Biochemist: The binder, an antibody Fv, covers a mostly helical surface of an ankyrin repeat-containing protein from Bdellovibrionota.

The target: MSAGDWKDLFRAVQENNLPMVKYHVDAAVDLDYQHPEILTTPLVEAIKQGHDEIAIYLINSGASLTVRSELEGLLPLEAAKKWQRQGLKLLILENGGGKKGSSLSRWLDRLLPF

The starting design: VH: EVQLVESGGGLVQPGKSLKLSCEASGFTVIFHEMHWVRQAPGRGLESVAYISPLPGETKYADAVKGRFTVSRDNAKNLLFLQMNILKSEDTAMYYCARLHKKKMYWGQGTMVTVSS VL: DIQMTQSPSSLPASLGDRVTINCQASQDISKNLNWYQQKPGKAPKLLIYYASKLKDGVPSRFSGSGSGRDSSFTISSLESEDIGSYYCQQIKELLVTFGPGTKLEIK

Computed backbone of the complex, before any changes:
């Protein structure tokens, strides 16, 4: 897979083109890569753009919930909160998507009742 | 831990209706690909219905199209299969399943017998 | 729909044998193929997903390989608890479809 394939995935996310997103995910494009010219992940972009169906697909396909977007400065959960995507917030929490942190931070998140 | 528990199966006469339920735990049904798969006694596995994550697009096998309807109850985290105009060839164990990260998670099934 | 075939339909084997089951799709499915074991009266149990990935908790004697239209499933050394039926399943397109199954019998 080339860097151009990742940019095609990213464009499909921006354009709300779920079929093309599925195509590139099936081709095993790295979902967590942040291209130096773009500085964000496909997932955080989908959340920012309000493309919920694409965001759900990316999360369910294994996109990291702990990689912080360099451009936005946000984890996926923080992005879902910022752009008021209540359904995505629930899905991210369901998949253990808290703040990226130390091993201790992740253990504490798992132990807290909610 | 993901668990799926089917219920509502039983003995029913041809032409009648039956509604199956699937109770999901460990995940929220509306965000996942959900499937109904059946297996007639002594036979192989056959997909009968599918519902996508939100917005909930559906697809049906030709053998059940127009007779079966899949739906969800978001508040109760349930998946349903409404089976109308049942035929003897609908006799099968019915499984609820979730496809997630290329893995399919199955319930234990509920048996439906369509006989006079 | 993507049609799936399996060979053989019935496979008698002895304990300790290397067992191979083949699966063919009617069109290219890449690695979108899963393998299941089913015991009588039980739900199918996932063994291998995405053609070759071993599900957590499944013994390492089970393996899968292949891509495109042709895939295979192998038990490196057959054990008595491996008796049952084995199914392949494509997950490339909806509706997902299954092979007709292979009944594995131990002498």
């Amino acid at each position: 897979m080339s860097a151009g394939d990742w940019k095609d995935l990213f464009r499909a996310v921006q354009e709300n083109n779920l079929p093309m997103v599925k195509y590139h995910v099936d081709a095993a494009v790295d979902l967590d890569y942040q291209h130096p010219e773009i500085l964000t992940t496909p997932l955080v972009e989908a959340i920012k753009q309000g493309h919920d169906e694409i965001a759900i697909y990316l999360i369910n396909s294994g996109a990291s919930l702990t990689v912080r977007s360099e451009l936005e400065g946000l984890l996926p959960l923080e992005a879902a909160k910022k752009w008021q995507r209540q359904g995505l917030k629930l899905l991210i929490l369901e998949n253990g998507g808290g703040k990226k942190g130390s091993s201790l931070s992740r253990w504490l998140d798992r132990l807290l009742p909610f | 831990e993901v668990q799926l528990v089917e219920s509502g199966g039983g003995l029913v006469q041809p032409g009648k209706s039956l509604k199956l339920s699937c109770e999901a735990s460990g995940f929220t049904v509306i965000f996942h690909e959900m499937h109904w798969v059946r297996q007639a006694p002594g036979r192989g596995l056959e997909s009968v219905a599918y519902i996508s994550p939100l917005p909930g697009e559906t697809k049906y096998a030709d053998a059940v199209k127009g007779r079966f309807t899949v739906s969800r109850d978001n508040a109760k985290n349930l998946l349903f299969l409404q089976m109308n105009i049942l035929k003897s060839e609908d006799t099968a164990m019915y499984y609820c399943a979730r496809l997630h990260k290329k893995k399919m998670y199955w319930g234990q099934g509920t048996m439906v017998t369509v006989s006079s | 729909d993507i049609q799936m075939t399996q060979s053989p339909s019935s496979l008698p084997a002895s304990l300790g044998d290397r067992v191979t089951i083949n699966c063919q799709a009617s069109q290219d499915i890449s690695k979108n193929l899963n393998w299941y074991q089913q015991k009588p009266g039980k739900a199918p149990k996932l063994l291998i997903y995405y053609a070759s990935k071993l599900k957590d908790g499944v013994p390492s004697r089970f393996s899968g390989s292949g891509s495109g239209r042709d895939s295979s499933f192998t038990i490196s050394s057959l054990e008595s608890e491996d008796i049952g039926s084995y199914y392949c399943q494509q997950i490339k397109e909806l509706l997902v479809t299954f092979g007709p199954g292979t009944k594995l019998e131990i002498k």

What holds them together?

Structural biologist: With each chain numbered sequentially, heavy-chain F31 lies against target I56, G87 and L91, while heavy-chain T28 and H32 hydrogen-bond to target E94. Every structure and change in binding here is computed, not measured. Each variant is compared with the template, the best design so far.

Biochemist: Give me a call on heavy-chain F31V with L54I: keep, cut or indifferent?

Structural biologist: Cut; predicted binding worsens, and no reliable pose emerges. In CDR-H2, L54 only grazes target E53 and I56. F31, in CDR-H1, covers a hydrophobic patch that valine may be too short to span.

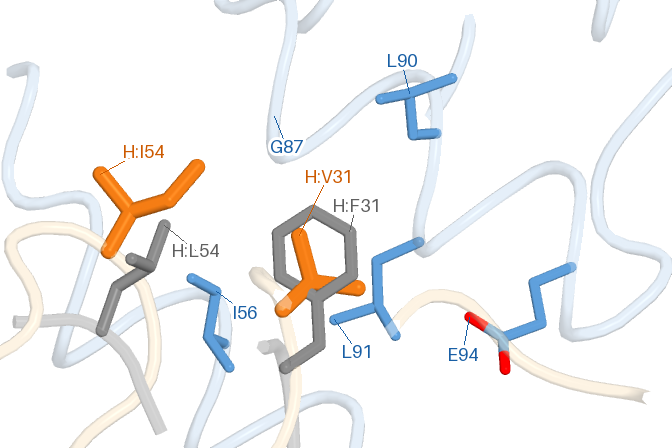
Heavy-chain F31V and L54I near target I56, G87 and L91, with old side chains gray, new ones orange and target residues blue. Dashes in these pictures mark polar contacts in a single prediction; the discussion ignores those that don't recur across predictions.

Biochemist: Would heavy-chain F27H, T28N and F31Y be a step backward?

Structural biologist: Yes, modelled binding worsens, and the placement becomes uncertain. In CDR-H1, F27 just brushes target E94, but T28 bonds to it through backbone and side chain. Asparagine could disturb that geometry, and tyrosine brings a hydroxyl to a greasy patch.

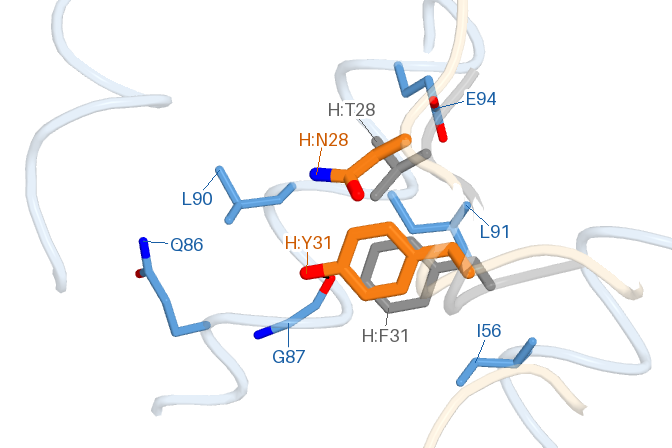
Heavy-chain F31Y and T28N near target I56, L91 and E94.

Biochemist: Which way does heavy-chain F31M shift affinity?

Structural biologist: Downward, by prediction, with no dependable pose. This substitution stands alone, so hydrophobicity seems insufficient: target I56, G87 and L91 probably suit a flat, rigid ring better than a flexible chain.

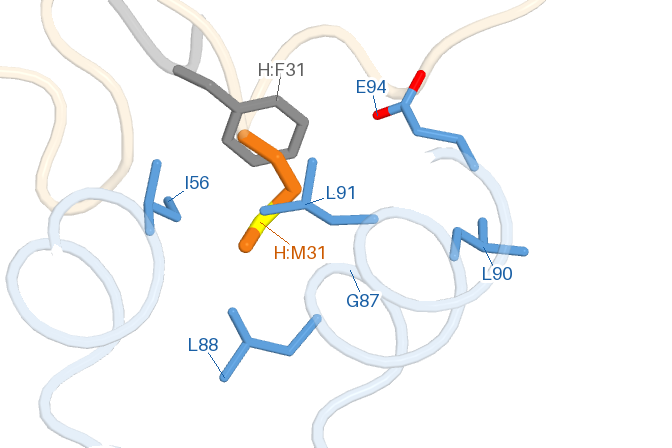
Heavy-chain F31M near target I56, G87 and L91.

Biochemist: Is heavy-chain F31G with light-chain Y50R a weaker or stronger partner?

Structural biologist: Weaker, the prediction suggests, and it has no clear placement. Y50, in CDR-L2, hardly reaches target D26, so I suspect the loss of the F31 ring more.

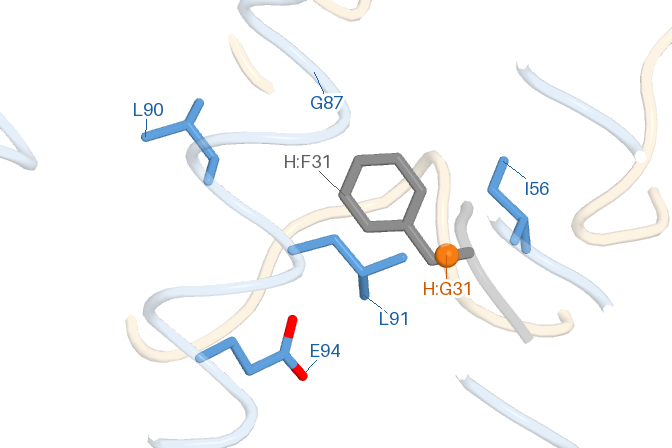
Heavy-chain F31G near target I56, G87 and L91.

Biochemist: Keep or cut heavy-chain E33D with light-chain K53R and E93N?

Structural biologist: Indifferent; computed binding is about flat, so the template stays. None of the three original residues holds the target steadily. R53, in CDR-L2, now meets target F114, and light-chain Y50 bonds to the backbone of target D26, without evident benefit.

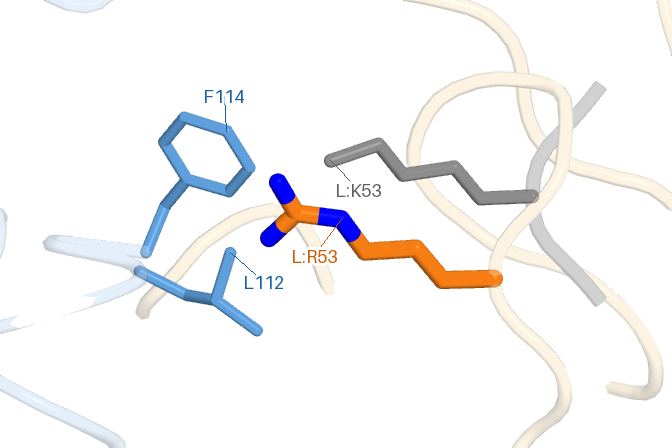
Light-chain K53R near target L112 and F114.

Biochemist: Do heavy-chain H32N, P53Y and K101S set the binder back?

Structural biologist: Yes, predicted binding worsens, and the pose is unresolved. In the template, H32 bonds to target E94, P53 in CDR-H2 rests on target I56, and K101 in CDR-H3 skims target I59, N60 and G62. Asparagine may fall short, or tyrosine may crowd proline's place.

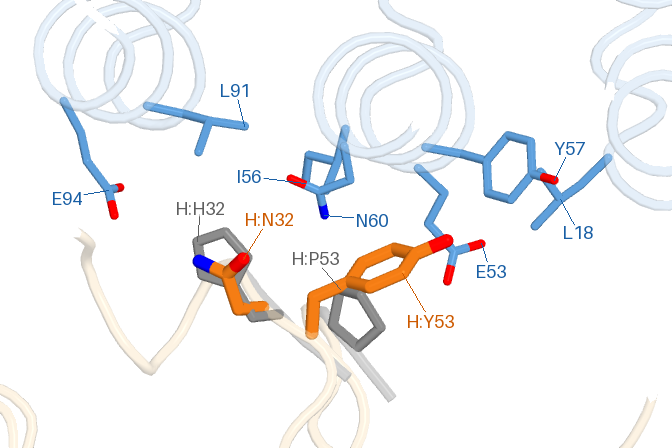
Heavy-chain P53Y and H32N near target I56, N60 and E94.

Biochemist: Predict the direction for heavy-chain H32R and P53W with light-chain Y50N.

Structural biologist: Downward; computed affinity drops, without a trustworthy pose. Arginine could in principle pair with target E94, but tryptophan is bulky for the spot against target I56. Both proline replacements come with other substitutions, so crowding remains a guess.

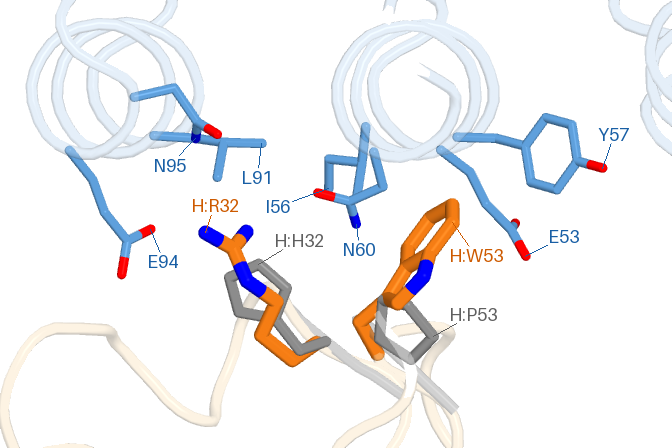
Heavy-chain P53W and H32R, laid onto the earlier design's pose, near target I56, E94 and N95.

Biochemist: Does light-chain Y50H make a weaker or stronger partner?

Structural biologist: Apparently neither, in the model. Tyrosine's faint contact with target D26 gives way to no steady contact, suggesting it contributes little here. The template is unchanged.

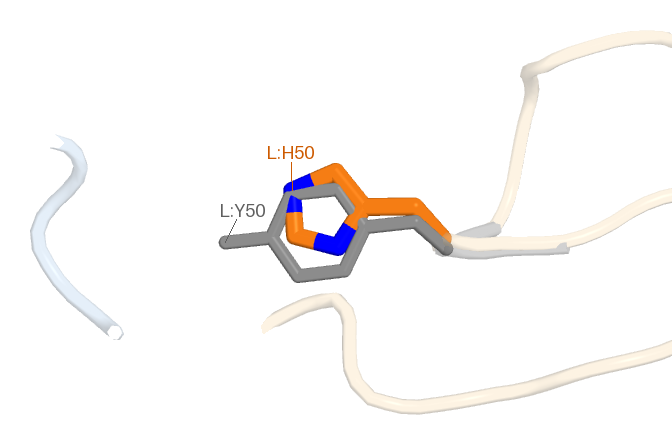
Light-chain Y50H, with the old binder laid onto the new pose and no target residue close enough to draw.

Biochemist: Your call on heavy-chain G26E, F27I and L54A?

Structural biologist: Cut; modelled binding worsens, and the docking is uncertain. All three original residues touch the target only lightly, so contacts explain little. Glutamate at 26 might repel nearby target E94, or the loop might change shape.

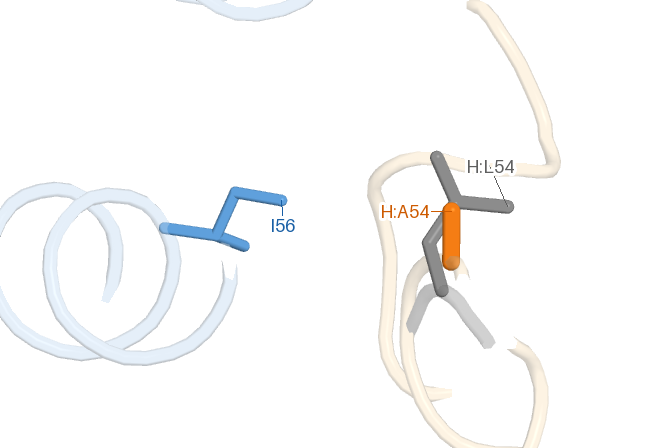
Heavy-chain L54A near target I56.

Biochemist: Would heavy-chain F27R with H100N be a step backward?

Structural biologist: Yes, expected binding falls, with no settled pose. F27 scarcely meets target E94 but may brace CDR-H1. H100, in CDR-H3, leans on target N60, and asparagine offers less surface there.

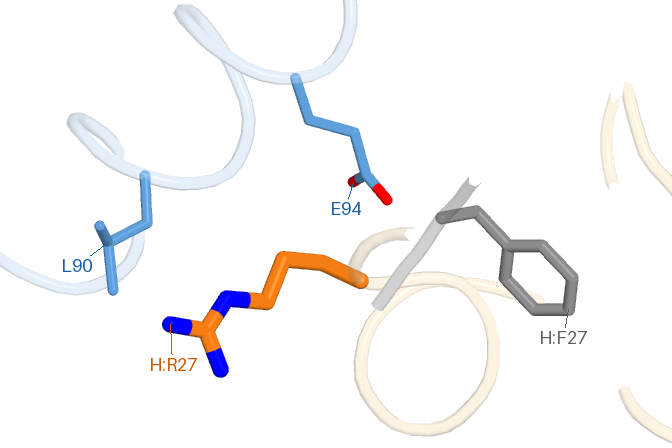
Heavy-chain F27R, laid onto the earlier design's pose, near target L90 and E94.

Biochemist: Where does heavy-chain K101P send affinity?

Structural biologist: Downward, by prediction, and the placement is unclear. Lysine's slight contacts with target I59, N60 and G62 hardly explain that. Proline restricts the backbone and removes its amide hydrogen, which may distort CDR-H3.

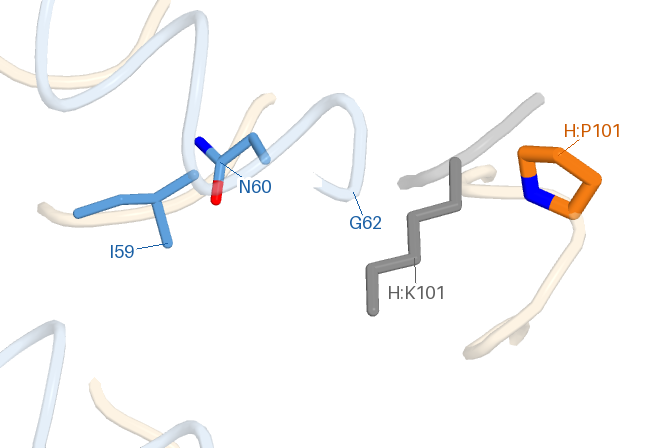
Heavy-chain K101P, laid onto the earlier design's pose, near target I59, N60 and G62.

Biochemist: Is heavy-chain H100F with K101R a weaker or stronger partner?

Structural biologist: Stronger, the prediction says, and it becomes the template. Where histidine meets only target N60, F100 also covers I59 and N95. R101 turns a glancing contact into hydrogen bonds with the backbone of target I59 and A63, lies against G62, and bonds backbone to backbone with N60. Arginine's spread of donors plausibly suits the carbonyls where this helix ends, though the two substitutions cannot be credited separately.

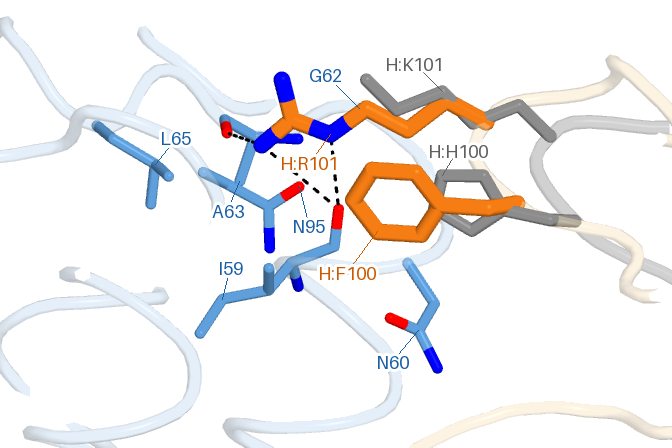
Heavy-chain K101R and H100F near target I59, N60, A63 and N95.

Biochemist: Keep or cut heavy-chain G26S, F31Y and R101E?

Structural biologist: Cut; predicted binding worsens sharply, leaving no credible pose. G26 is marginal to the interface, but glutamate cannot donate arginine's hydrogen bonds to target I59 and A63, and the F31 ring again gains a hydroxyl beside hydrophobic residues.

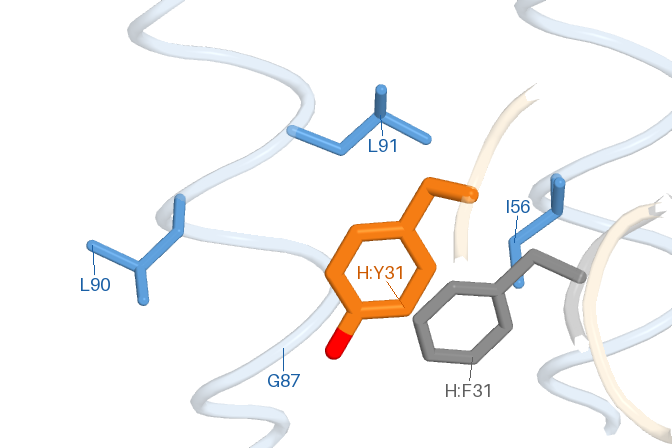
Heavy-chain F31Y near target I56, G87 and L91.

Biochemist: Would heavy-chain H32Y be a step backward?

Structural biologist: No, a large predicted step forward, and the new template. Histidine bonds to target E94; tyrosine keeps that bond, adds one to N95 and lays its ring on L91. Its reach and aromatic face probably serve polar and hydrophobic neighbors at once. This comes despite heavy-chain F31 losing its backbone bond to target N60, while heavy-chain R101 bonds to N60 differently.

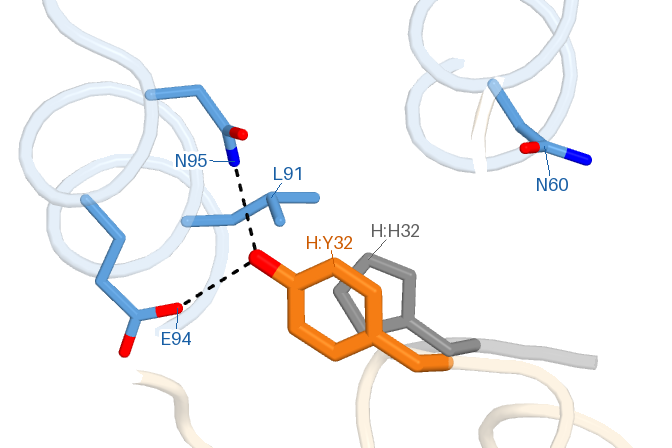
Heavy-chain H32Y near target L91, E94 and N95.

Biochemist: Predict the direction for heavy-chain F27Y, F100L and R101Y.

Structural biologist: Steeply downward in computed affinity, and the pose shifts. Position 27 still only brushes target E94. L100 keeps target N60 but loses I59 and N95, while Y101 lies along N60, S61 and G62 without arginine's hydrogen bonds. Added contacts from heavy-chain F31 and L54 to target I56 apparently cannot compensate.

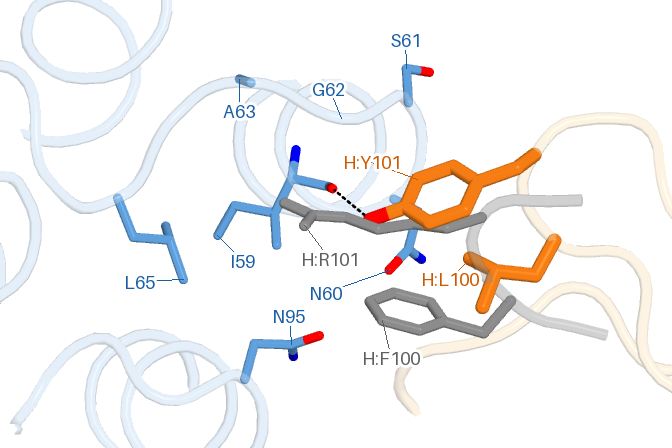
Heavy-chain R101Y and F100L near target I59, N60, A63 and N95.

Biochemist: Do heavy-chain E33D and P55K with light-chain K53F make a weaker or stronger partner?

Structural biologist: Stronger, as modelled, so all three carry forward. In CDR-H1, D33 hydrogen-bonds to target N60, which glutamate barely reaches. In CDR-H2, K55 replaces a passing contact with a salt bridge to target E53, and neighboring L54 settles onto target D52, E53 and I56. Light-chain F53 rests on target P113, whereas lysine in this template meets F114. E33D also appears in an earlier, flat variant, so its share is uncertain.

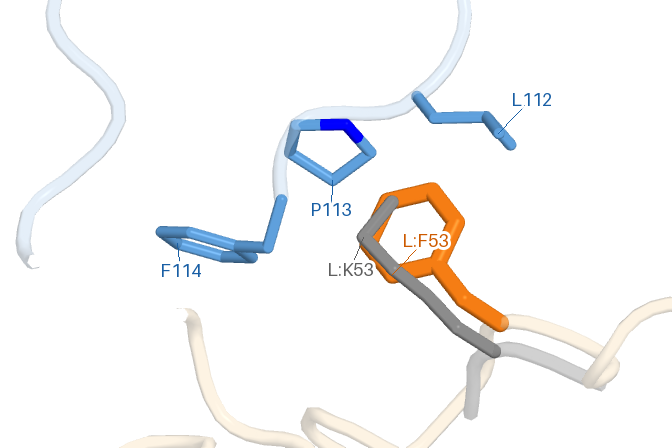
Light-chain K53F near target L112, P113 and F114.

Biochemist: Which design comes out best overall?

Structural biologist: That one, with a confidently modelled interface and far better predicted binding than the start. It carries heavy-chain H32Y, E33D, P55K, H100F and K101R, plus light-chain K53F.

Its sequence: VH: EVQLVESGGGLVQPGKSLKLSCEASGFTVIFYDMHWVRQAPGRGLESVAYISPLKGETKYADAVKGRFTVSRDNAKNLLFLQMNILKSEDTAMYYCARLFRKKMYWGQGTMVTVSS VL: DIQMTQSPSSLPASLGDRVTINCQASQDISKNLNWYQQKPGKAPKLLIYYASFLKDGVPSRFSGSGSGRDSSFTISSLESEDIGSYYCQQIKELLVTFGPGTKLEIK

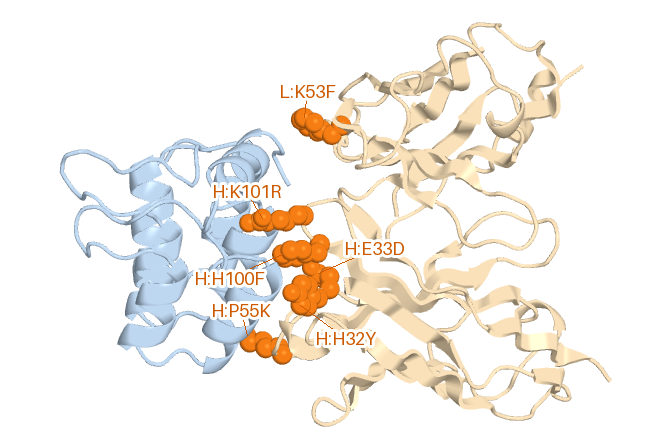
The final complex, target pale blue and binder pale orange, with side chains that differ from the start as orange spheres.

Biochemist: So what does this target want?

Structural biologist: The predictions favor heavy-chain aromatics: phenylalanine at 31 over target G87 and L91, tyrosine at 32 joining L91, E94 and N95, and phenylalanine at 100 across I59, N60 and N95. They favor arginine at heavy-chain 101 for the target backbone at I59 and A63, and keeping heavy-chain T28 on target E94.

With less certainty, they favor heavy-chain D33 at target N60, heavy-chain K55 opposite target E53, and a ring at light-chain 53 against target P113. They argue against replacing heavy-chain F31 or putting proline at heavy-chain 101 and, from combined substitutions only, against glutamate or tyrosine there and large aromatics at heavy-chain 53.